Mutating a nanobody against a bacterial response regulator

The target was a bacterial two-component system response regulator, or possibly one domain of it: MDIKRSLLIIDDEPSITKILEHFLKKDFNVIIKSDGSEGMLWLEEGNHADLIIADLHMPNLSGKEFLKVTKASNLYSEIPIIILSGSDESSERIQCLNLGADDFMVKPFNPMEVHAKINAILRRAKRYS

The starting binder was this nanobody, numbered sequentially along its chain: EVQLLESGGGEVQPGGSLRLSCAASGFTVSDSLMSWYRQAPGKQREWVSTISVEGVTAYAESVKGRFTISRDNAKNTLYLQMSSLRAEDTAVYYCAKMPSYSGSRRGKPDPRVYWGQGTLVTVKP

The two are predicted to dock like this:
Amino acid sequence: MDIKRSLLIIDDEPSITKILEHFLKKDFNVIIKSDGSEGMLWLEEGNHADLIIADLHMPNLSGKEFLKVTKASNLYSEIPIIILSGSDESSERIQCLNLGADDFMVKPFNPMEVHAKINAILRRAKRYS
Amino acid sequence: EVQLLESGGGEVQPGGSLRLSCAASGFTVSDSLMSWYRQAPGKQREWVSTISVEGVTAYAESVKGRFTISRDNAKNTLYLQMSSLRAEDTAVYYCAKMPSYSGSRRGKPDPRVYWGQGTLVTVKP
Repeated sequence: MDIKRSLLIIDDEPSITKILEHFLKKDFNVIIKSDGSEGMLWLEEGNHADLIIADLHMPNLSGKEFLKVTKASNLYSEIPIIILSGSDESSERIQCLNLGADDFMVKPFNPMEVHAKINAILRRAKRYS
Repeated sequence: EVQLLESGGGEVQPGGSLRLSCAASGFTVSDSLMSWYRQAPGKQREWVSTISVEGVTAYAESVKGRFTISRDNAKNTLYLQMSSLRAEDTAVYYCAKMPSYSGSRRGKPDPRVYWGQGTLVTVKP
């Protein structure tokens, strides 16, 4: 099956989502949501995501809250999640990783680095299936 | 019109229990992500718990194991059962209907967060 893998991107900053969509849409089906509540609802409507990129500080279910909800689910806990943050605080990075995030990236970011991290995570998951 | 009305707050001794209720009208509680938030004097509003449409529950670390979020679809009501209460749990507690920007099987899009007026919980020292 030649279906592109799907990425759910949750961030309320249009400049961030436009850049990520532009760079990633060539290789992925990109879905944009503006807060964690909308992202969670999208998943619960039966939609599929192979990986999630979520902003740490977003309205209406923050990145940490979104992590806690998704990782508490038997259905969604295995979806890899990359957290984006405007802060390079070690304590925030450690907290997100302990909550189950697969990676943590600081804004501003290089979109090619994001793309590489996505591929590395998905390659690891594919090896196990 | 979406409305949320919290009740069940009050004064309690440390270690005590309270059950907060959030009566909802204008929408079906089980069709939305529903959350509890709280705001202590002089502090920012903080997330307490969320129940998803499919019933997945999650909690802030500070309340995990002590608080339980639930809903009763027949009464269209959201609950927060609080136990082992501590002084730091003192706050105004708010029920929230989280937004949905896209149309869905569960209803029309609504990008607004709806808040109740809040109910005060005071844990005495």

All structures and effects described here were computed, not measured by experiment.

Round 1 changed the binder's L to F at position 33, in CDR1, and E to S at position 54, in CDR2. L33 had rested on target M40 and L41, while E54 had touched target E44 and made a backbone hydrogen bond to it. In predicted binding, the result was a large loss relative to the starting design, which remained the template for further mutation. The variant could not be placed reliably on the target, so neither mutation could be singled out.

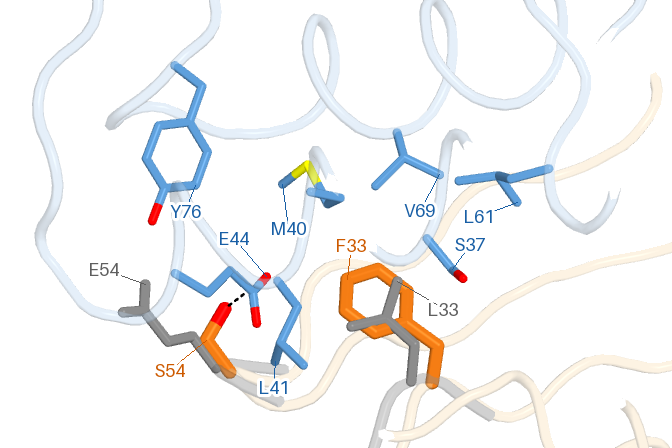
L to F at 33 and E to S at 54, with old side chains gray, new ones orange, and target residues including M40, L41 and E44 blue. These views use one predicted model apiece and draw its polar contacts as dashes; the text follows the consensus of the predictions, so the two can differ.

Round 2 made two CDR3 mutations, S to D at position 102 and R to Q at position 106. S102 had grazed target K33 and E38, and R106 had formed a salt bridge with target E45 and a hydrogen bond to the L41 backbone. This binder was predicted to hold the target far less firmly and was dropped. No dependable complex emerged, but making the loop more negative plausibly suited its acidic surroundings poorly.

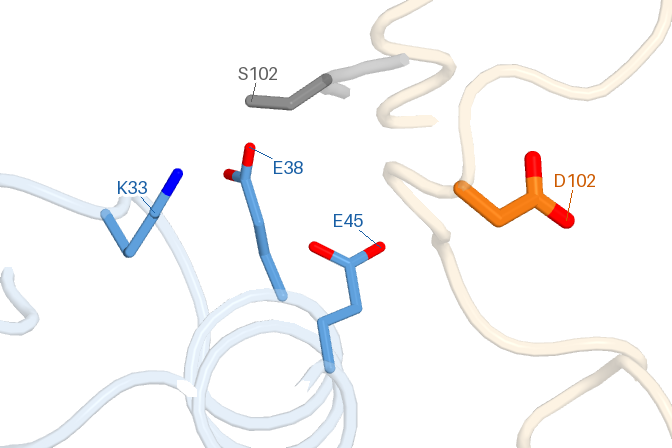
S to D at 102, overlaid on the template's pose, with target K33, E38 and E45.

Round 3 changed V to I at position 53 and E to K at position 54, in CDR2. Both old residues had made backbone hydrogen bonds to target E44. The predicted advantage went to the variant by a wide margin, and it became the template. Both bonds survived, I53 reached target L41, and binder V56 gained target V69, although binder V113 left target N60. The added hydrophobic contact may have helped, as may replacing a negative charge beside E44 with a positive one.

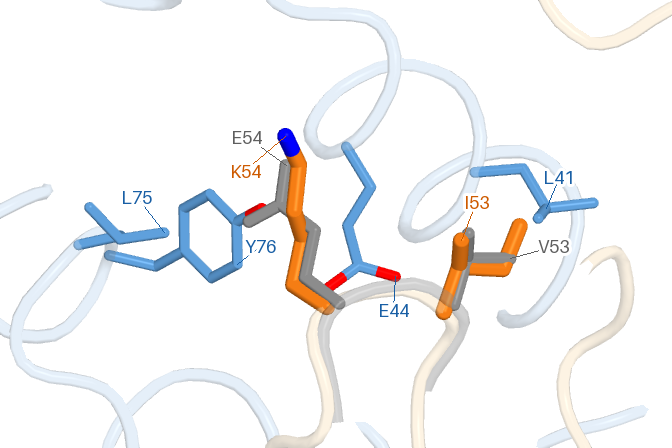
V to I at 53 and E to K at 54, with target L41, E44, L75 and Y76.

Round 4 changed S to K at position 52, in CDR2, and P to L at position 99, in CDR3. S52 had hydrogen-bonded to target E44, and P99 had lain against target N60. All told, the variant was expected to bind far more weakly and was discarded. Its placement was uncertain. Lysine may have been too long for the site despite its attractive charge, or losing proline may have loosened CDR3.

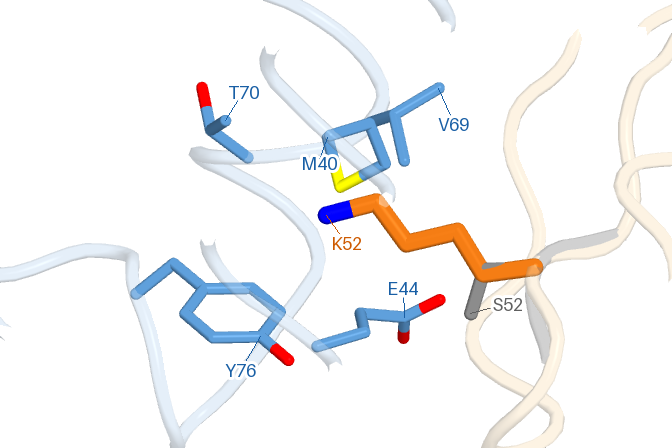
S to K at 52, overlaid on the template's pose, with target M40, E44 and V69.

Round 5 changed I to P at position 53 and A to Y at position 58. I53 had contacted target L41 and E44, and A58, also in CDR2, had sat against target K68 and V69. The result was a large loss in computed binding, and the template stayed. There was no trustworthy pose to inspect, but proline lacks a backbone hydrogen bond donor, and tyrosine may not have fitted where alanine did.

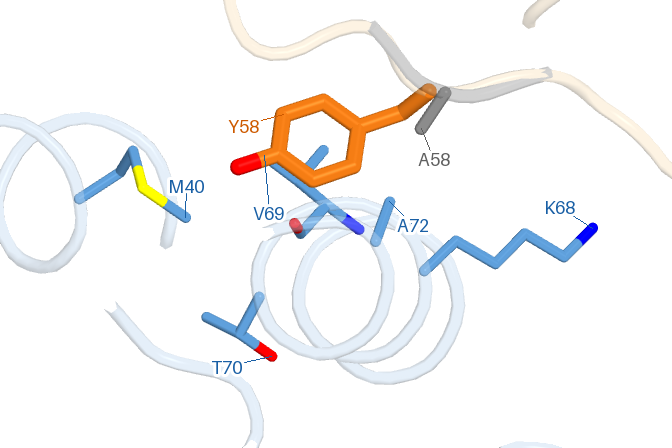
A to Y at 58, overlaid on the template's pose, with target K68, V69 and A72.

Round 6 changed K to F at position 54 and Y to D at position 101. K54 had contacted target E44, while Y101, in CDR3, had hydrogen-bonded to target D35 and leaned on S37, E38 and L41. The modelled binder held the target far less firmly and was set aside. No clear arrangement emerged to explain this, though both mutations made the binder more negative opposite an acidic surface.

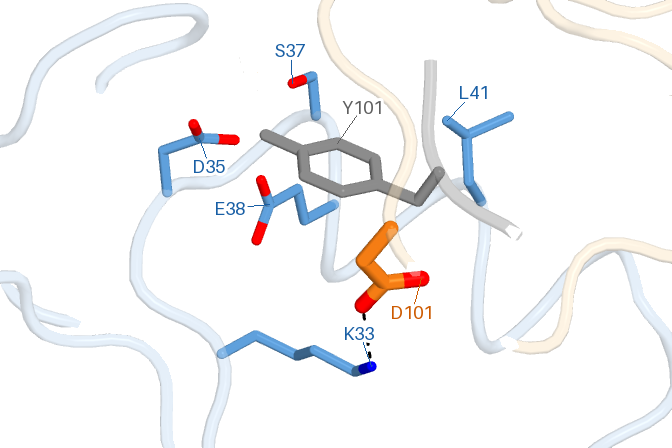
Y to D at 101, with target D35, S37, E38 and L41.

Round 7 changed S to Y at position 52 and S to N at position 102. S52 had bonded to target E44, whereas S102 had only brushed target E45. The template kept a large advantage in predicted binding. The variant found no convincing position, and a second large side chain at 52 strengthened the suspicion that space there was tight.

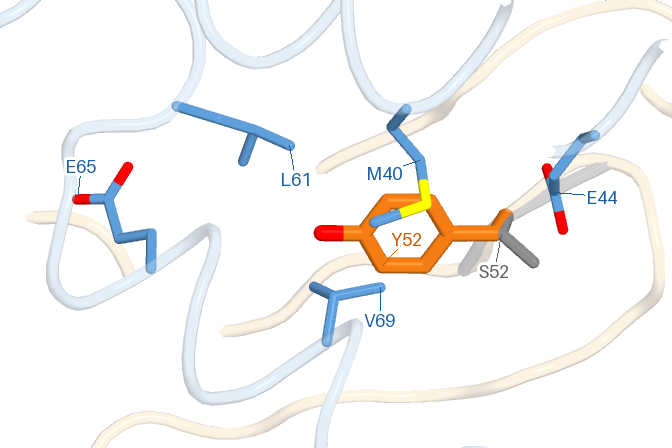
S to Y at 52, overlaid on the template's pose, with target M40, E44 and V69.

Round 8 changed L to T at position 33 and S to L at position 52. L33 had touched target S37, M40 and L41, and S52 had bonded to target E44. Overall, predicted binding was far weaker, and neither mutation was kept. The geometry was unresolved, but threonine offered less hydrophobic surface at 33 and leucine offered no hydroxyl at 52, and either could have mattered.

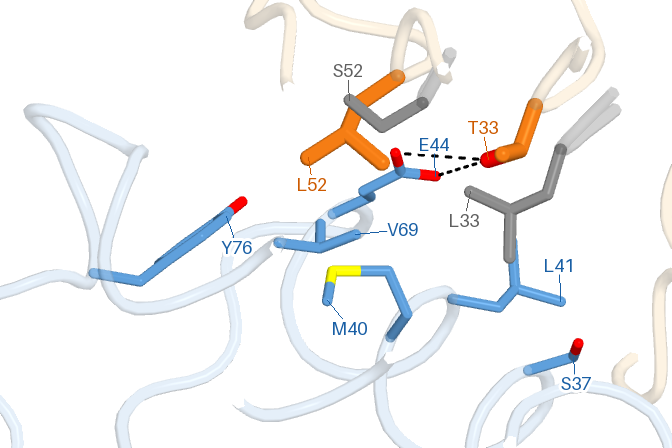
L to T at 33 and S to L at 52, with target S37, M40, L41 and E44.

Round 9 changed S to T at position 52 and R to K at position 112. S52 had bonded to target E44, while R112, in CDR3, had made no lasting contact. The result was a gain in predicted binding, and both mutations entered the template. T52 kept the hydrogen bond and also nestled against target M40 and E44, although binder V56 lost target V69. Since K112 made no lasting contact either, the likelier cause was threonine, which added a methyl group while retaining the hydroxyl.

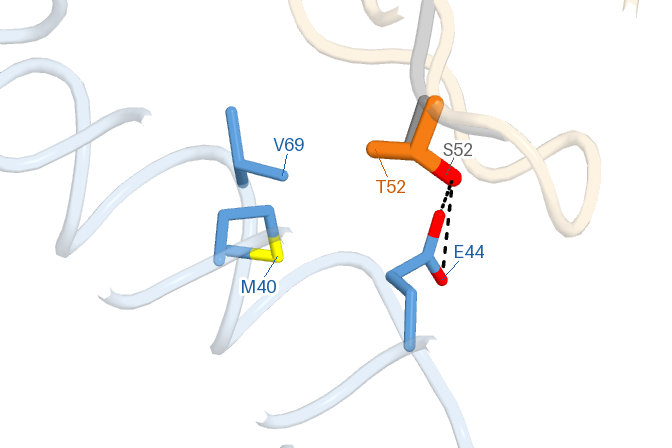
S to T at 52, with target M40, E44 and V69.

Round 10 changed L to F at position 33 and Y to H at position 101. L33 had rested on target M40 and L41, and Y101 had bonded to target D35 and touched S37 and E38. This binder was predicted to hold the target far less firmly and was dropped. F33 touched target S37, M40 and L61, and H101 bonded to target E45 instead. Binder I53 lost target L41, and binder P99 lost its backbone bond to target S37, suggesting that the new rings had displaced neighboring contacts.

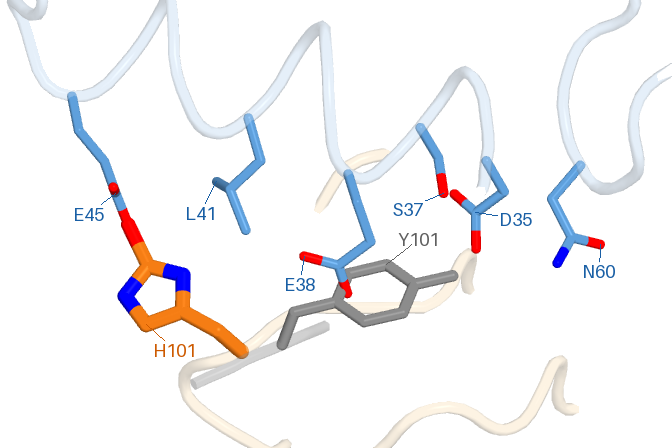
Y to H at 101, with target D35, S37, E38 and E45.

Round 11 changed V to H at position 56 and Y to M at position 101. V56, in CDR2, had lain against target A72 and S73, and Y101 against target D35, S37 and E38. The predicted advantage went to the template, which stayed. H56 hydrogen-bonded to target S73 and reached L75 and Y76, but M101 retained only target E38. Losing the D35 bond may have outweighed the new contacts.

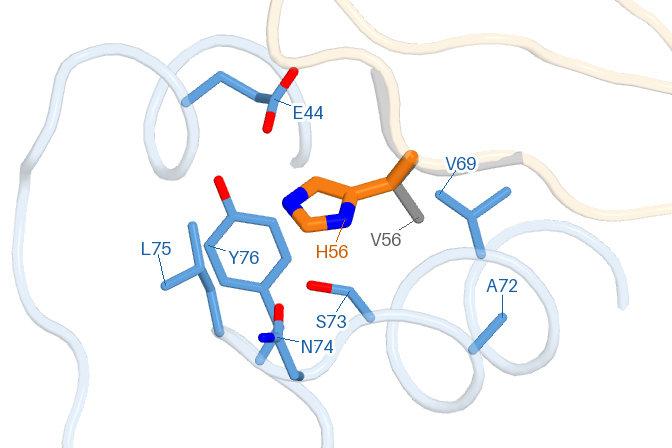
V to H at 56, with target A72, S73, L75 and Y76.

Round 12 changed I to N at position 53 and G to Y at position 103. I53 had touched target L41 and bonded to E44, and G103, in CDR3, had skimmed target E45. Altogether, the variant was expected to bind far more weakly and was discarded. N53 kept the backbone bond but lost L41, Y103 found no stable partner, and binder Y101 left target S37. Lost packing or the loss of glycine's flexibility could have been responsible.

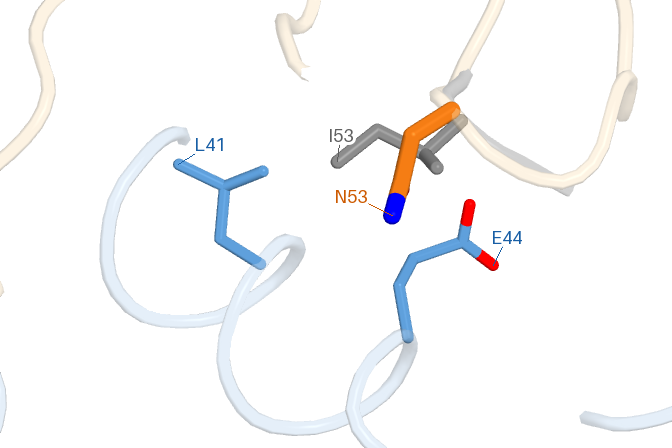
I to N at 53, with target L41 and E44.

Round 13 changed L to D at position 33 and R to P at position 106. L33 had covered target M40 and L41, while R106 by now scarcely reached target E45. The result was a large loss in computed binding, leaving the template unchanged. No reliable complex was obtained, but a charge against hydrophobic side chains was probably costly, and proline may have distorted CDR3.

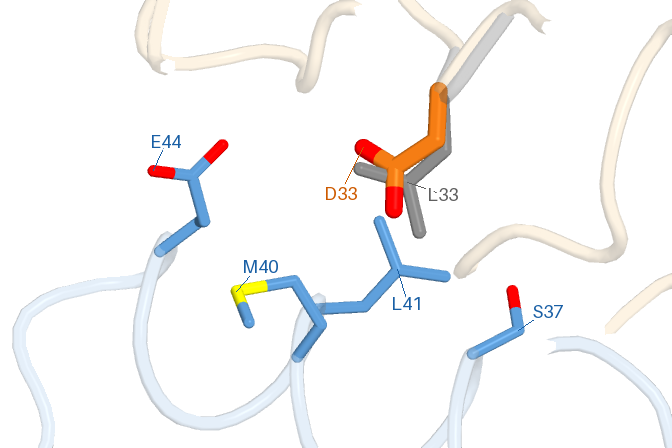
L to D at 33, overlaid on the template's pose, with target S37, M40 and L41.

Round 14 changed L to I at position 33 and Y to D at position 101. L33 had contacted target M40 and L41, and Y101 had contacted target D35, S37 and E38. The modelled binder held the target about as firmly, and the template stayed. I33 preserved leucine's contacts. D101 formed a salt bridge with target K33 but sat near the negative E38, effects that may have cancelled. This tolerance cast suspicion on F54 in round 6, though the backgrounds differed.

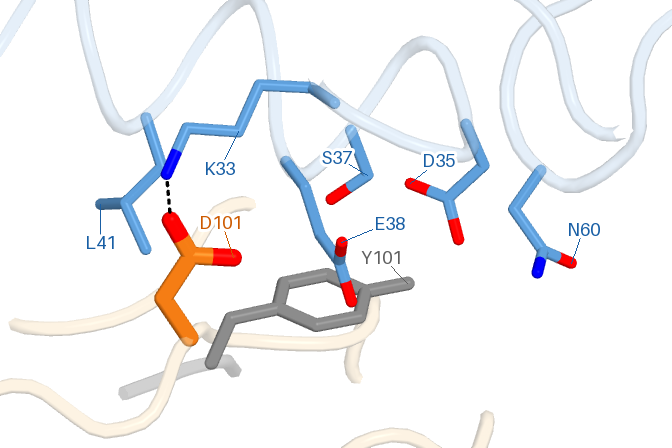
Y to D at 101, with target K33, D35 and E38.

Round 15 changed V to Q at position 56 and T to I at position 57, in CDR2. V56 had touched target A72 and S73, and T57 had only grazed A72. Predicted binding was roughly a tie, so neither mutation was kept. Q56 hydrogen-bonded to target S73 and the N74 backbone and touched L75 and Y76, while binder Y101 lost target S37. The new bonds may merely have repaid the cost of removing water from polar groups.

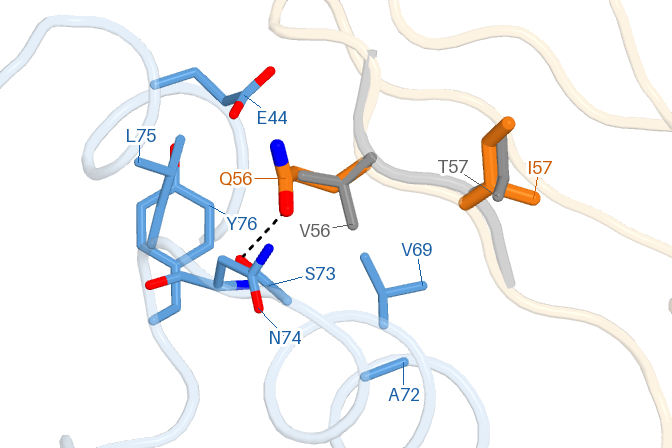
V to Q at 56 and T to I at 57, with target A72, S73, N74, L75 and Y76.

Round 16 changed V to T at position 56 and M to L at position 98. V56 had touched target A72 and S73, and M98, in CDR3, had rested on target N60. All told, the variant was predicted to bind more strongly and became the template. T56 kept valine's contacts, whereas L98 settled against target S37 and L61, and binder P99 lost its backbone bond to S37. Hydrophobic contact with L61 was a plausible cause, although neither mutation was tested alone.

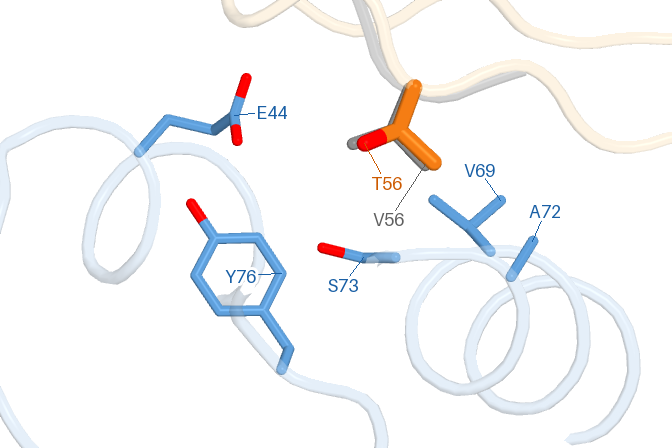
V to T at 56, with target A72, S73 and Y76.

Round 17 changed L to I at both positions 33 and 98. L33 had touched target S37, M40 and L41, and L98 had touched target S37 and L61. The result was a large loss in predicted binding, and the template stayed. I33 lost S37, and I98 lost L61. Because I33 had been tolerated in round 14, branching nearer the backbone was probably more harmful at 98.

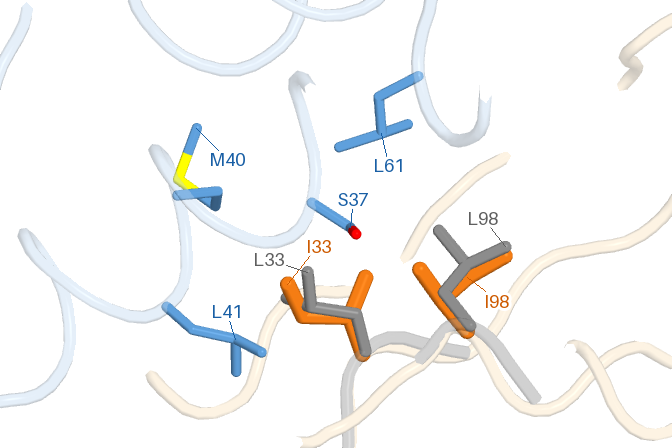
L to I at 33 and 98, with target S37, M40, L41 and L61.

Round 18 changed I to K at position 53 and P to N at position 99. I53 had contacted target L41 and E44, and P99 had touched target N60. This binder was expected to hold the target about as firmly and was not adopted. K53 lost L41 but lay against E44 and kept the backbone bond, while N99 traded N60 for a backbone bond to target S37. The gains and losses apparently balanced.

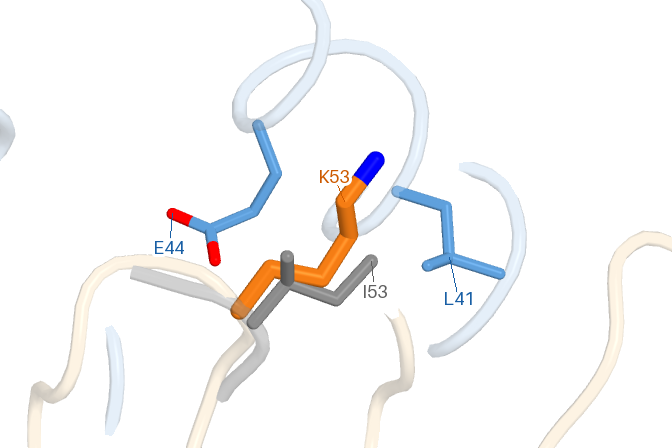
I to K at 53, with target L41 and E44.

The best design was the template from round 16, which carried T52, I53, K54, T56, L98 and K112. Its interface was modelled with confidence, and it was predicted to bind far more strongly than the starting nanobody.

Its sequence was: EVQLLESGGGEVQPGGSLRLSCAASGFTVSDSLMSWYRQAPGKQREWVSTITIKGTTAYAESVKGRFTISRDNAKNTLYLQMSSLRAEDTAVYYCAKLPSYSGSRRGKPDPKVYWGQGTLVTVKP

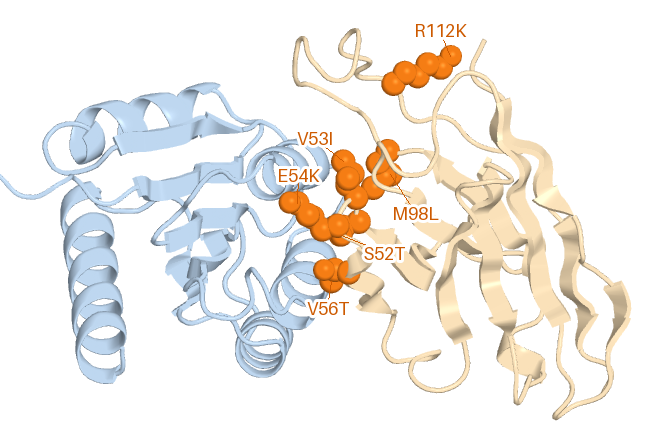
The whole final complex, with the target pale blue, the binder pale orange, and side chains differing from the start as orange spheres.

The predictions favored a binder that covered the target's hydrophobic patch with well-fitted aliphatic side chains: L33 on target M40 and L41, I53 on target L41, and L98 on target S37 and L61. Beside this patch, CDR2 held target E44 through a small hydroxyl-bearing residue at 52, preferably threonine, and backbone bonds at 53 and 54, with lysine at 54 complementing the charge. Binder W47, T50 and A58 covered target E65, K68 and V69, and a compact residue at 56 sufficed for target A72 and S73. In CDR3, P99 rested on target N60, while Y101 and S102 supplied hydrogen bonds to target D35 and E45.

The predictions disfavored variants with large side chains at 52 or 58, aromatic or polar residues at 33, isoleucine at 98, or proline at 53 or 106, and extra hydrogen bonds at 56 brought no evident benefit. Because mutations always came in pairs, these preferences remained inferences. Overall, the predictions favored modest changes in shape that preserved the bonds to target E44, together with less negative charge beside it.